# Designing an antibody Fv against MraZ

The target is the transcriptional regulator MraZ from Chloroflexota.

Target sequence: MFLGEYTHALDLKGRLTIPARFRSELEAGLVVTRGAEPCLVIYPQEEWVALARRAAQMPTASRTARSYTRRLFGGAHEATLDKMGRILVPSFLRDYAGITDEAVVVGLNTYIEVWNPERWRQSLEEDSENLEAILADVARMGV

Starting Fv, numbered sequentially along each chain: VH: EVQLQESGPSLVKPSQTLSLTCSVTGDLRRRFRISWIRKFPGNKLEYMGYIKYGDKTSYHPSLKSRISITRDTSKNQYYLQLNSVTTEDTATYYCARGFLEYWGQGTSVTVSS VL: DIVLTQSPATLSVTPGDSVSLSCRASQSVGQNLHWYQQKSHESPRLLIKYATFLMSGIPSRFSGSGSGTDFTLSINSVETEDFGMYFCQQYHKGSVTFGGGTKLEIK

In silico complex, binder last:
């Protein structure tokens, strides 16, 4: 379970420090890929395997399924934590998410998002303005 | 899909009040911020202000004394009122949702005697 | 107010050329710089959000770069449908301003 948000620096090589509270669930490996929003997503290896199984069930003739698969798997980068609790984030992923020297690492229960700090602040402002619609959508999903 | 369309008079006389309506259709469950923007002859864009959830408004300082943005939630309509217009208010007026991701088609307004 | 200065005012090019459009902010806006295209008789269309994030449905020949005060919109191999006006816009600290625009026209 990943909870909370943390601001961490990247070093000159693009290594991102993972919050200490998140590291135990990432010890078996992780995958970093592009988010649907202008951010990155980190999946623990187990969660990534489950996602890959669900994606394999989509019809390959579907343009939607091919676009989704290309975006998610084509940009995926497997990584493990180093001894200092860091991962290398490839430059193409940093460019996608606009990440340079700092990132906001956000726990979202089963996965993690990694954001440019200014983009994260704007995203939160947008969400707060749509809160009632968001809660109504969630209620229809049975939450 | 949310869609926006501006409507109102195409000609207004100086010193009168310009009144425009933005009609929002499509996914009506969401209560996005609605902004008003105008484009002058010569292609200059000016952000005029917004209304957001809870009827909270914000206006460009140069317009604050004569602008009003309101809404009618039962009709899903948003209104721009600009008082004491001059020929310098001649422009194409747009409404836009959220953080300007989607714009209406615009409506041309001429202020002339 | 944050002033956005776009240059050049006009670019005359032949389809197939690659171009770069400049936007300079009077003070840092971080990555809160966005690019719009407006063709004749159409509404503005958001191309790039947060300086570099290409919106869904926008051709990959468009790209954005920059942070802080200096920003660039690039079009690789201009197509005939790309001619029109291009505006930058910022959202720093609740302020919203637009650049003066760059007209991309056929040579």
């Amino acid at each position: 379970m990943f909870l909370g948000e943390y601001t961490h620096a990247l070093d000159l090589k693009g290594r991102l420090t993972i919050p200490a509270r998140f590291r135990s669930e990432l010890e078996a490996g992780l995958v970093v890929t592009r988010g649907a929003e202008p951010c990155l997503v980190i999946y623990p290896q187990e969660e990534w395997v489950a996602l890959a199984r669900r994606a394999a069930q989509m019809p390959t003739a579907s343009r939607t399924a091919r676009s989704y698969t290309r975006r998610l798997f084509g940009g995926a980068h497997e990584a493990t934590l180093d001894k200092m609790g860091r991962i290398l984030v490839p430059s193409f992923l940093r460019d996608y998410a606009g990440i340079t020297d700092e990132a906001v690492v956000v726990g979202l229960n089963t996965y993690i998002e990694v954001w440019n700090p200014e983009r994260w602040r704007q995203s939160l402002e947008e969400d707060s303005e749509n809160l009632e619609a968001i809660l109504a959508d969630v209620a229809r999903m049975g939450v | 899909e949310v869609q926006l369309q501006e409507s109102g008079p195409s000609l207004v006389k100086p010193s009168q009040t310009l009144s425009l309506t933005c009609s929002v259709t499509g996914d009506l469950r969401r209560r996005f911020r609605i902004s008003w923007i105008r484009k002058f002859p010569g292609n200059k864009l000016e952000y005029m202000g917004y209304i957001k959830y809870g009827d909270k408004t914000s206006y460009h300082p140069s317009l604050k004394s004569r602008i009003s943005i309101t809404r009618d939630t039962s009709k899903n309509q948003y209104y721009l009122q600009l008082n004491s217009v001059t020929t310098e208010d001649t422009a194409t007026y747009y409404c836009a949702r959220g953080f300007l991701e989607y714009w209406g088609q615009g409506t041309s307004v001429t202020v002339s005697s | 107010d944050i002033v956005l200065t776009q240059s050049p005012a006009t670019l005359s090019v032949t389809p197939g050329d690659s171009v770069s459009l400049s936007c300079r902010a009077s003070q840092s806006v971080g990555q809160n710089l966005h690019w719009y295209q407006q063709k004749s008789h159409e509404s503005p269309r958001l191309l790039i959000k947060y300086a570099t994030f290409l919106m869904s449905g926008i051709p990959s020949r468009f790209s954005g770069s920059g942070s802080g005060t200096d920003f660039t919109l690039s079009i690789n191999s201009v197509e005939t449908e790309d001619f029109g006006m291009y505006f930058c816009q910022q959202y720093h600290k609740g302020s919203v301003t637009f650049g003066g625009g760059t007209k991309l026209e056929i040579k």

Nothing here is measured: all structures and effects on binding are a model's predictions.

## Mutant 1

Light Q31, in CDR-L1, hydrogen-bonds to target R119, E118 and the G98 backbone. Does light Q31S improve binding?

Result: No, predicted binding is worse, and no reliable pose emerges. Serine is probably too short to span these partners. The starting design remains the template, the best design so far.

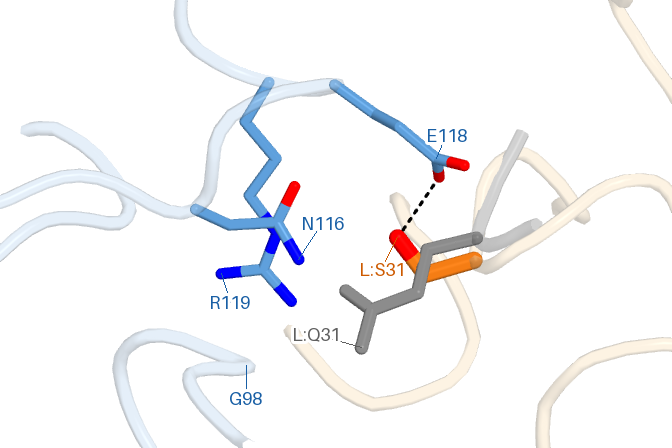
Light Q31S near target G98, E118 and R119, with the old side chain gray, the new one orange and target residues blue. Throughout, dashed lines are the polar contacts of just the one model drawn; only those that persist from model to model count as bonds in the text.

## Mutant 2

Heavy R29, in CDR-H1, forms a salt bridge with target D137 but lies near the like-charged R140. Light N32, in CDR-L1, grazes target R121 and Q122. Does heavy R29Y/light N32D damage the interface?

Result: Yes, predicted binding suffers badly, and the pose is uncertain. Tyrosine cannot form the salt bridge, but either replacement could be responsible. The template stays.

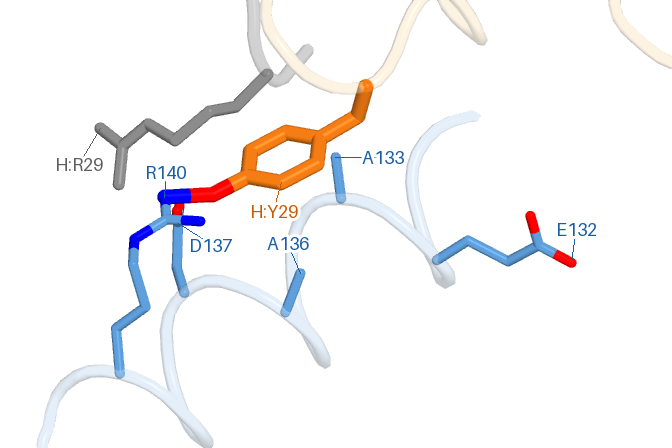
Heavy R29Y near target D137 and R140.

## Mutant 3

Heavy R31, in CDR-H1, brushes target E129 and N130, while heavy Y53, in CDR-H2, rests on target E132. Good or bad for binding: heavy R31K/Y53K?

Result: Neither, by prediction. Heavy K31 keeps the same faint contacts, and heavy K53 only skims E132. Positive charge may suit this acidic patch enough to offset the lost ring. Neither replacement is kept.

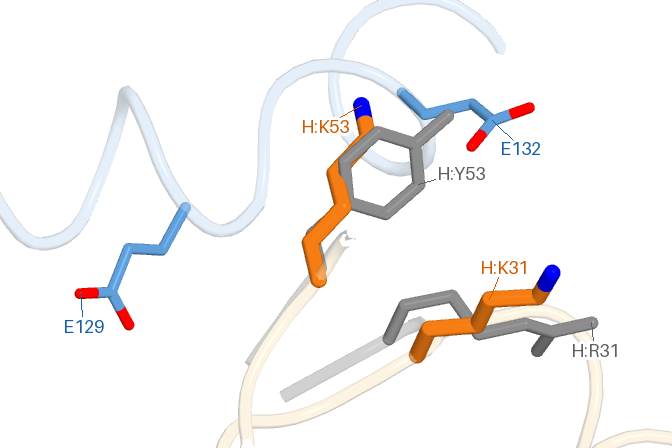
Heavy R31K/Y53K near target E129 and E132.

## Mutant 4

Light T52, in CDR-L2, hydrogen-bonds to target R119. Does light T52N improve binding?

Result: Yes, predicted binding improves. Asparagine keeps that bond and adds one to the target D95 backbone, probably because its amide reaches farther and can both donate and accept. Heavy R33 also gains packing on target E129, and light Y91 a hydrogen bond to target E125. This mutant becomes the template.

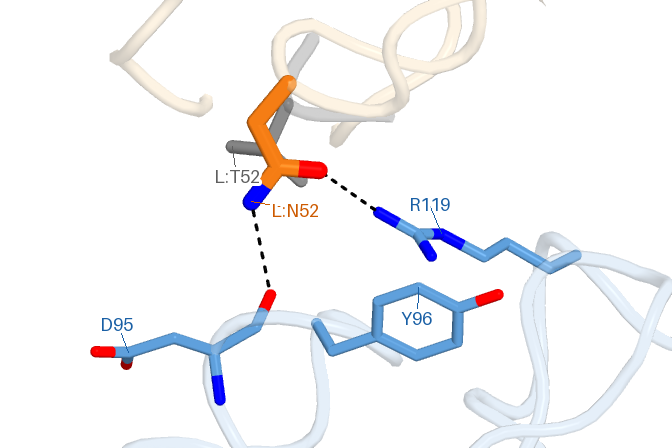
Light T52N near target D95, Y96 and R119.

## Mutant 5

Light K49, a framework residue, forms a salt bridge with target E126 in the starting complex. Does light K49N harm the interface?

Result: Yes, predicted binding falls sharply, with no dependable pose. A short, neutral amide presumably cannot stand in for lysine beside an acidic surface. The template stays.

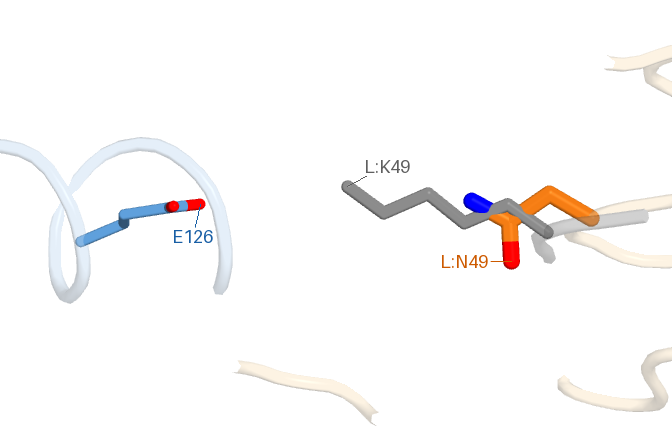
Light K49N near target E126.

## Mutant 6

Heavy L28, in CDR-H1, makes no lasting target contact. Light Y91, in CDR-L3, lies against target Q122 and hydrogen-bonds to E125. Good or bad for binding: heavy L28P/light Y91D?

Result: Good, the model predicts. Neither new residue holds a target contact, but the pose shifts. Heavy R30 and the heavy R31 backbone engage target N130. Heavy R33 and K52 give up their salt bridges with target E129, and K52 nears the like-charged target R121. Proline may stiffen its loop, or losing tyrosine may let the Fv resettle; the effects cannot be separated. Both replacements join the template.

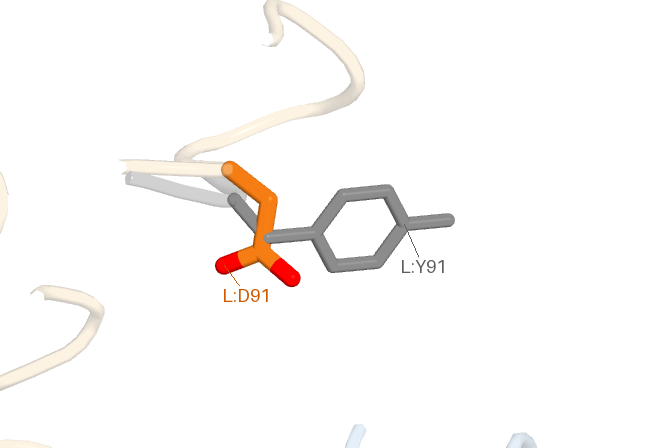
Light Y91D, with the old binder laid onto the new pose and no target residue close enough to draw.

## Mutant 7

Heavy R29 pairs with target D137, and heavy F99, in CDR-H3, packs against target Q122 and E125. Does heavy R29Y/F99T improve binding?

Result: No, predicted binding is much worse, and the Fv cannot be placed with confidence. A salt bridge and an aromatic surface go together, so the blame cannot be assigned. The template stays.

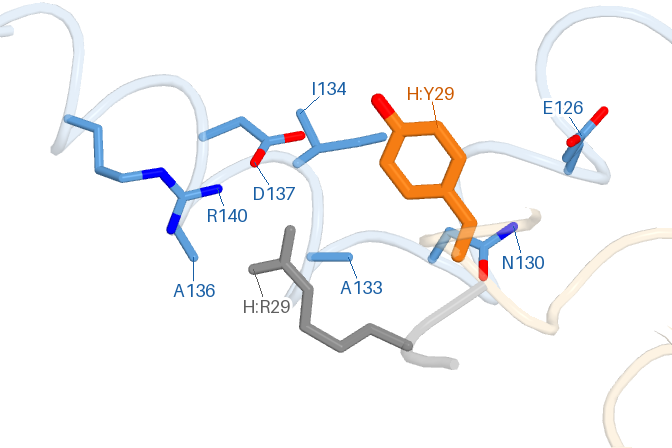
Heavy R29Y near target A133, D137 and R140, with the mutant laid onto the earlier design's pose.

## Mutant 8

In CDR-H1, heavy R30 lies against target N130 and A133. Heavy R31 leans on target E129 and hydrogen-bonds through its backbone to N130. Does heavy R30F/R31N damage the interface?

Result: Yes, predicted binding suffers greatly. Heavy F30 packs on target I134 and D137, and heavy N31 adds a hydrogen bond to N130. However, heavy K52 loses a salt bridge with target E125 and, along with heavy R33, pairs with E129 again, while heavy Y53 loses its backbone bond to E129. Removing two positive charges near acidic residues may outweigh the new contacts. The template stays.

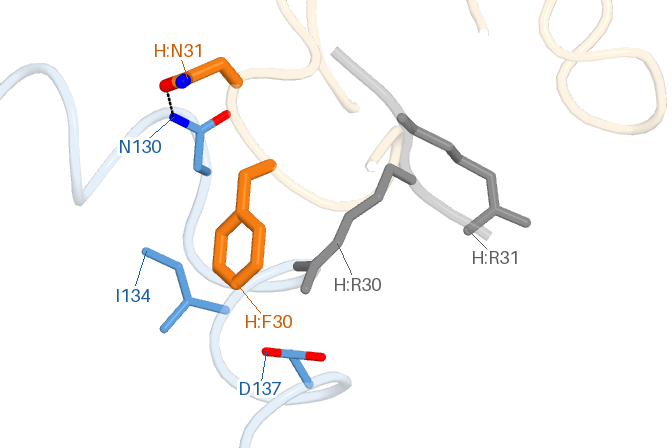
Heavy R30F/R31N near target N130, I134 and D137, with the old binder laid onto the new pose.

## Mutant 9

Neither heavy E101, in CDR-H3, nor light G30, in CDR-L1, touches the target consistently. Good or bad for binding: heavy E101S/light G30D?

Result: Good, by prediction. The new residues also stay clear of the target, so contacts do not explain the gain. Heavy E101 sits near target E126 in the starting complex, and removing it might ease longer-range repulsion, but neither replacement is tested alone. Both join the template.

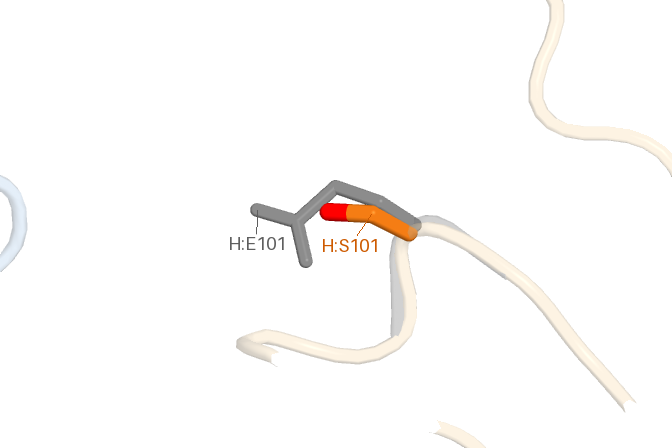
Heavy E101S, with no target residue close enough to draw.

## Mutant 10

Heavy F99 rests on target Q122, and light F53, in CDR-L2, on target E37, P38 and Y96. Does heavy F99N/light F53Y improve binding?

Result: No, predicted binding is far worse, and no convincing pose forms. Both packing sites become more polar, and either change could be costly. The template stays.

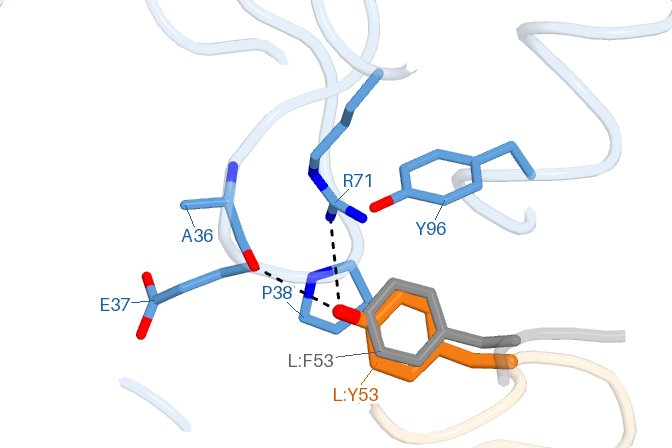
Light F53Y near target E37, P38 and Y96.

## Mutant 11

Light F53 covers target E37, P38 and Y96. Does light F53L alone harm the interface?

Result: Yes, binding is expected to suffer. Leucine still meets P38 and Y96 but misses E37, suggesting that this patch prefers a broad ring to a smaller hydrophobic group. Heavy R30 gains a hydrogen bond to target N130, while heavy R31 loses its packing on target E129. The template stays.

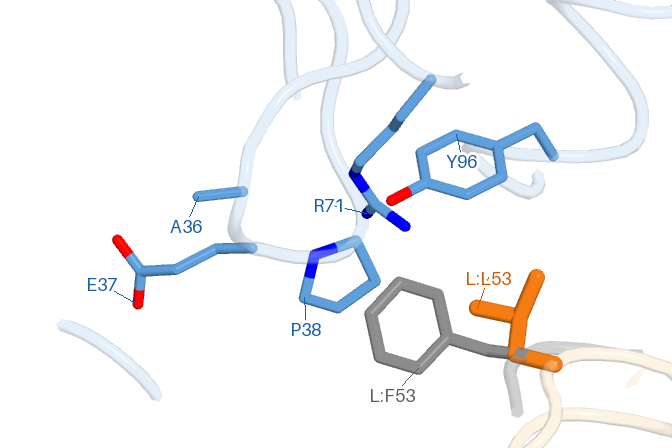
Light F53L near target E37, P38 and Y96.

## Mutant 12

In CDR-L2, light Y50 packs against target P38 and R119 and hydrogen-bonds to Q122. Light N52 now only grazes target D95 and Y96. Good or bad for binding: light Y50R/N52S?

Result: Bad, with a large predicted loss and an unresolved pose. Arginine removes the ring and brings positive charge near target R119, a plausible cause, though the serine may contribute. The template stays.

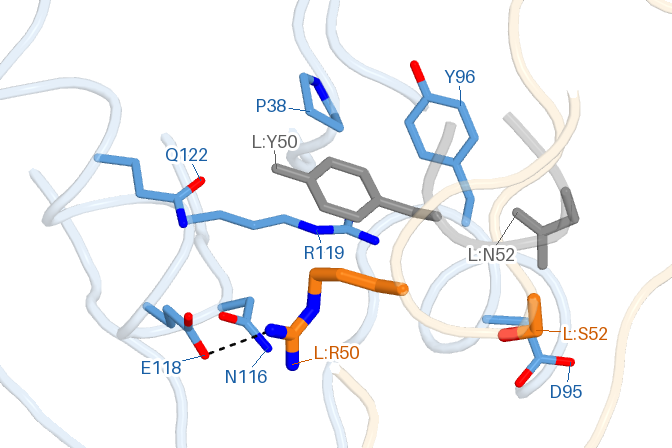
Light Y50R/N52S near target P38, D95, R119 and Q122.

## Mutant 13

Heavy R33, in CDR-H1, forms a salt bridge with target E125, and light N52 brushes target D95 and Y96. Does heavy R33Y/light N52R improve binding?

Result: No, predicted binding is worse. Heavy Y33 just reaches E125, and light R52 just reaches D95, without a salt bridge. Heavy R30, light K49 and light F53 gain packing on target A133, P38 and A36, respectively, but heavy Y53 loses its backbone bond to target E129. The lost charge pair is a likely, though unisolated, cause. The template stays.

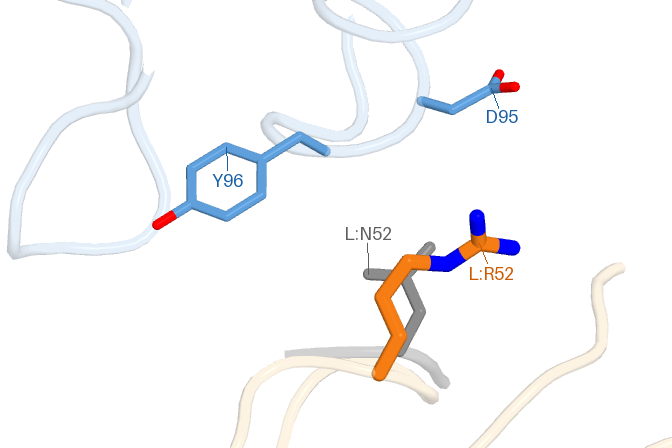
Light N52R near target D95 and Y96.

## Mutant 14

Heavy F99 lies against target Q122. Does heavy F99N alone damage the interface?

Result: Yes, predicted binding drops steeply. Asparagine hardly reaches Q122, and new packing of heavy R30 on target A133 does not compensate. The ring probably supplies bulk that a small polar group lacks. This replacement could by itself account for the loss in mutant 10. The template stays.

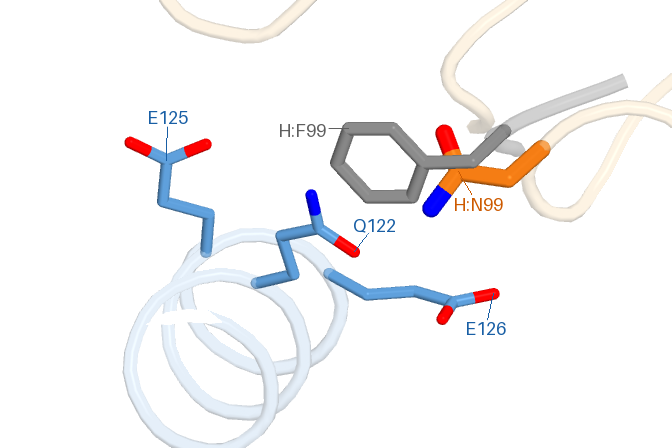
Heavy F99N near target Q122, E125 and E126.

## Mutant 15

Light Y50 sits against target P38 and R119, with a hydrogen bond to Q122. Good or bad for binding: light Y50D?

Result: Bad; predicted binding is much weaker, and the pose is unreliable. Although aspartate could in principle pair with R119, it fares poorly, as does the mutant carrying arginine here. The site seems to need tyrosine's shape and hydrogen bonding more than either charge. The template stays.

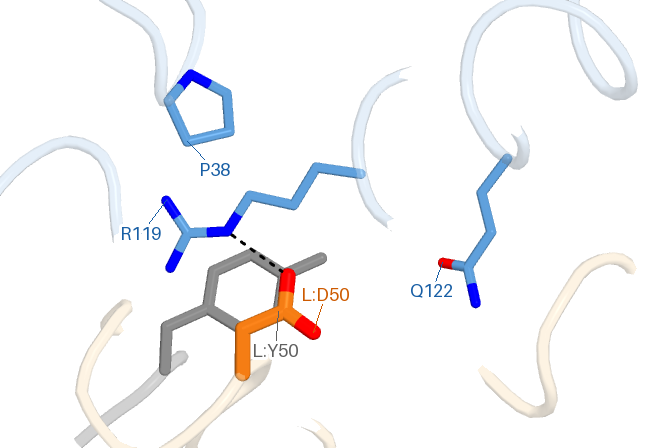
Light Y50D near target P38, R119 and Q122.

## Mutant 16

Heavy F99 packs against target Q122, near the acidic E125 and E126. Does heavy F99K improve binding?

Result: No, predicted binding is far worse. Lysine still lies against Q122, and light K49 gains packing on target P38, but heavy R33 loses its salt bridge with target E125. Heavy K52 also leaves target R121. Since every mutant lacking this phenylalanine fares badly, its rigid, nonpolar ring probably matters more than contact alone. The template stays.

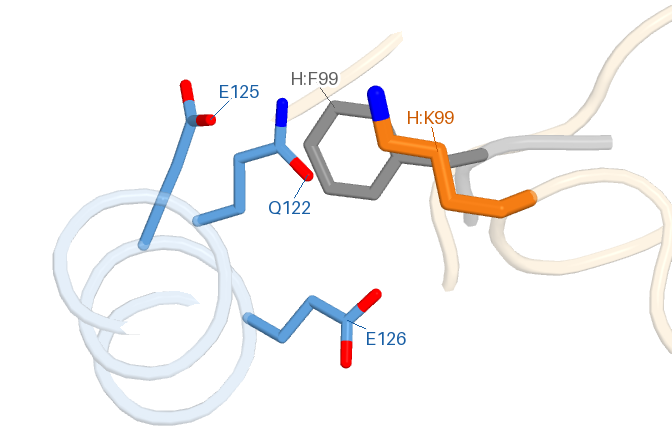
Heavy F99K near target Q122, E125 and E126.

## The best design

Mutant 9 is best overall, carrying heavy L28P/E101S and light G30D/T52N/Y91D. Its predicted binding is far better than the starting design's, and its interface is modelled with moderate confidence.

Final sequence: VH: EVQLQESGPSLVKPSQTLSLTCSVTGDPRRRFRISWIRKFPGNKLEYMGYIKYGDKTSYHPSLKSRISITRDTSKNQYYLQLNSVTTEDTATYYCARGFLSYWGQGTSVTVSS VL: DIVLTQSPATLSVTPGDSVSLSCRASQSVDQNLHWYQQKSHESPRLLIKYANFLMSGIPSRFSGSGSGTDFTLSINSVETEDFGMYFCQQDHKGSVTFGGGTKLEIK

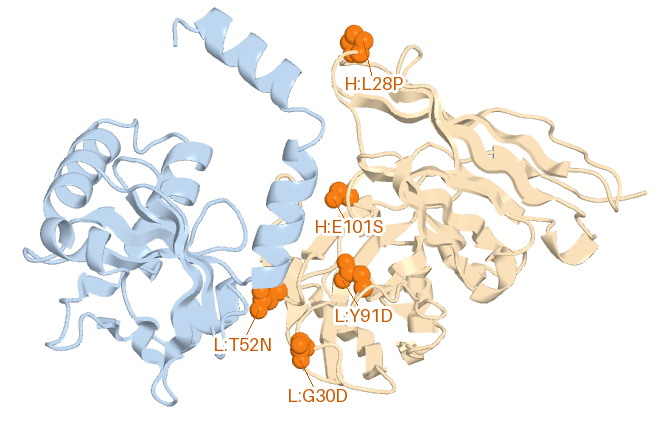
The final complex, with the target pale blue, the binder pale orange and side chains that differ from the start as orange spheres.

## What this target wants

The predictions favor aromatic rings at three positions: heavy F99 on target Q122, light Y50 on target P38, R119 and Q122, and light F53 on target E37, P38 and Y96. They also favor amides nearby. Light Q31 ends up hydrogen-bonded to target R119 and the D95 backbone, and asparagine outperforms threonine at light 52, although its bonds fade in later templates.

The target's acidic stretch appears to want positive partners. In the final model, heavy R33 and K52 pair with target E125, and heavy framework R71 with target E129. Heavy R29, R30 and R31 lie along target A133, N130 and E129, and heavy Y53 rests on target S128 and E129. Light 49 also prefers lysine to asparagine.

The predictions argue against shrinking or charging the three key rings, shortening light Q31, or stripping positive charge from CDR-H1 or light 49. Positions at the edge of the interface look more promising, since four of the five retained replacements make no lasting target contact.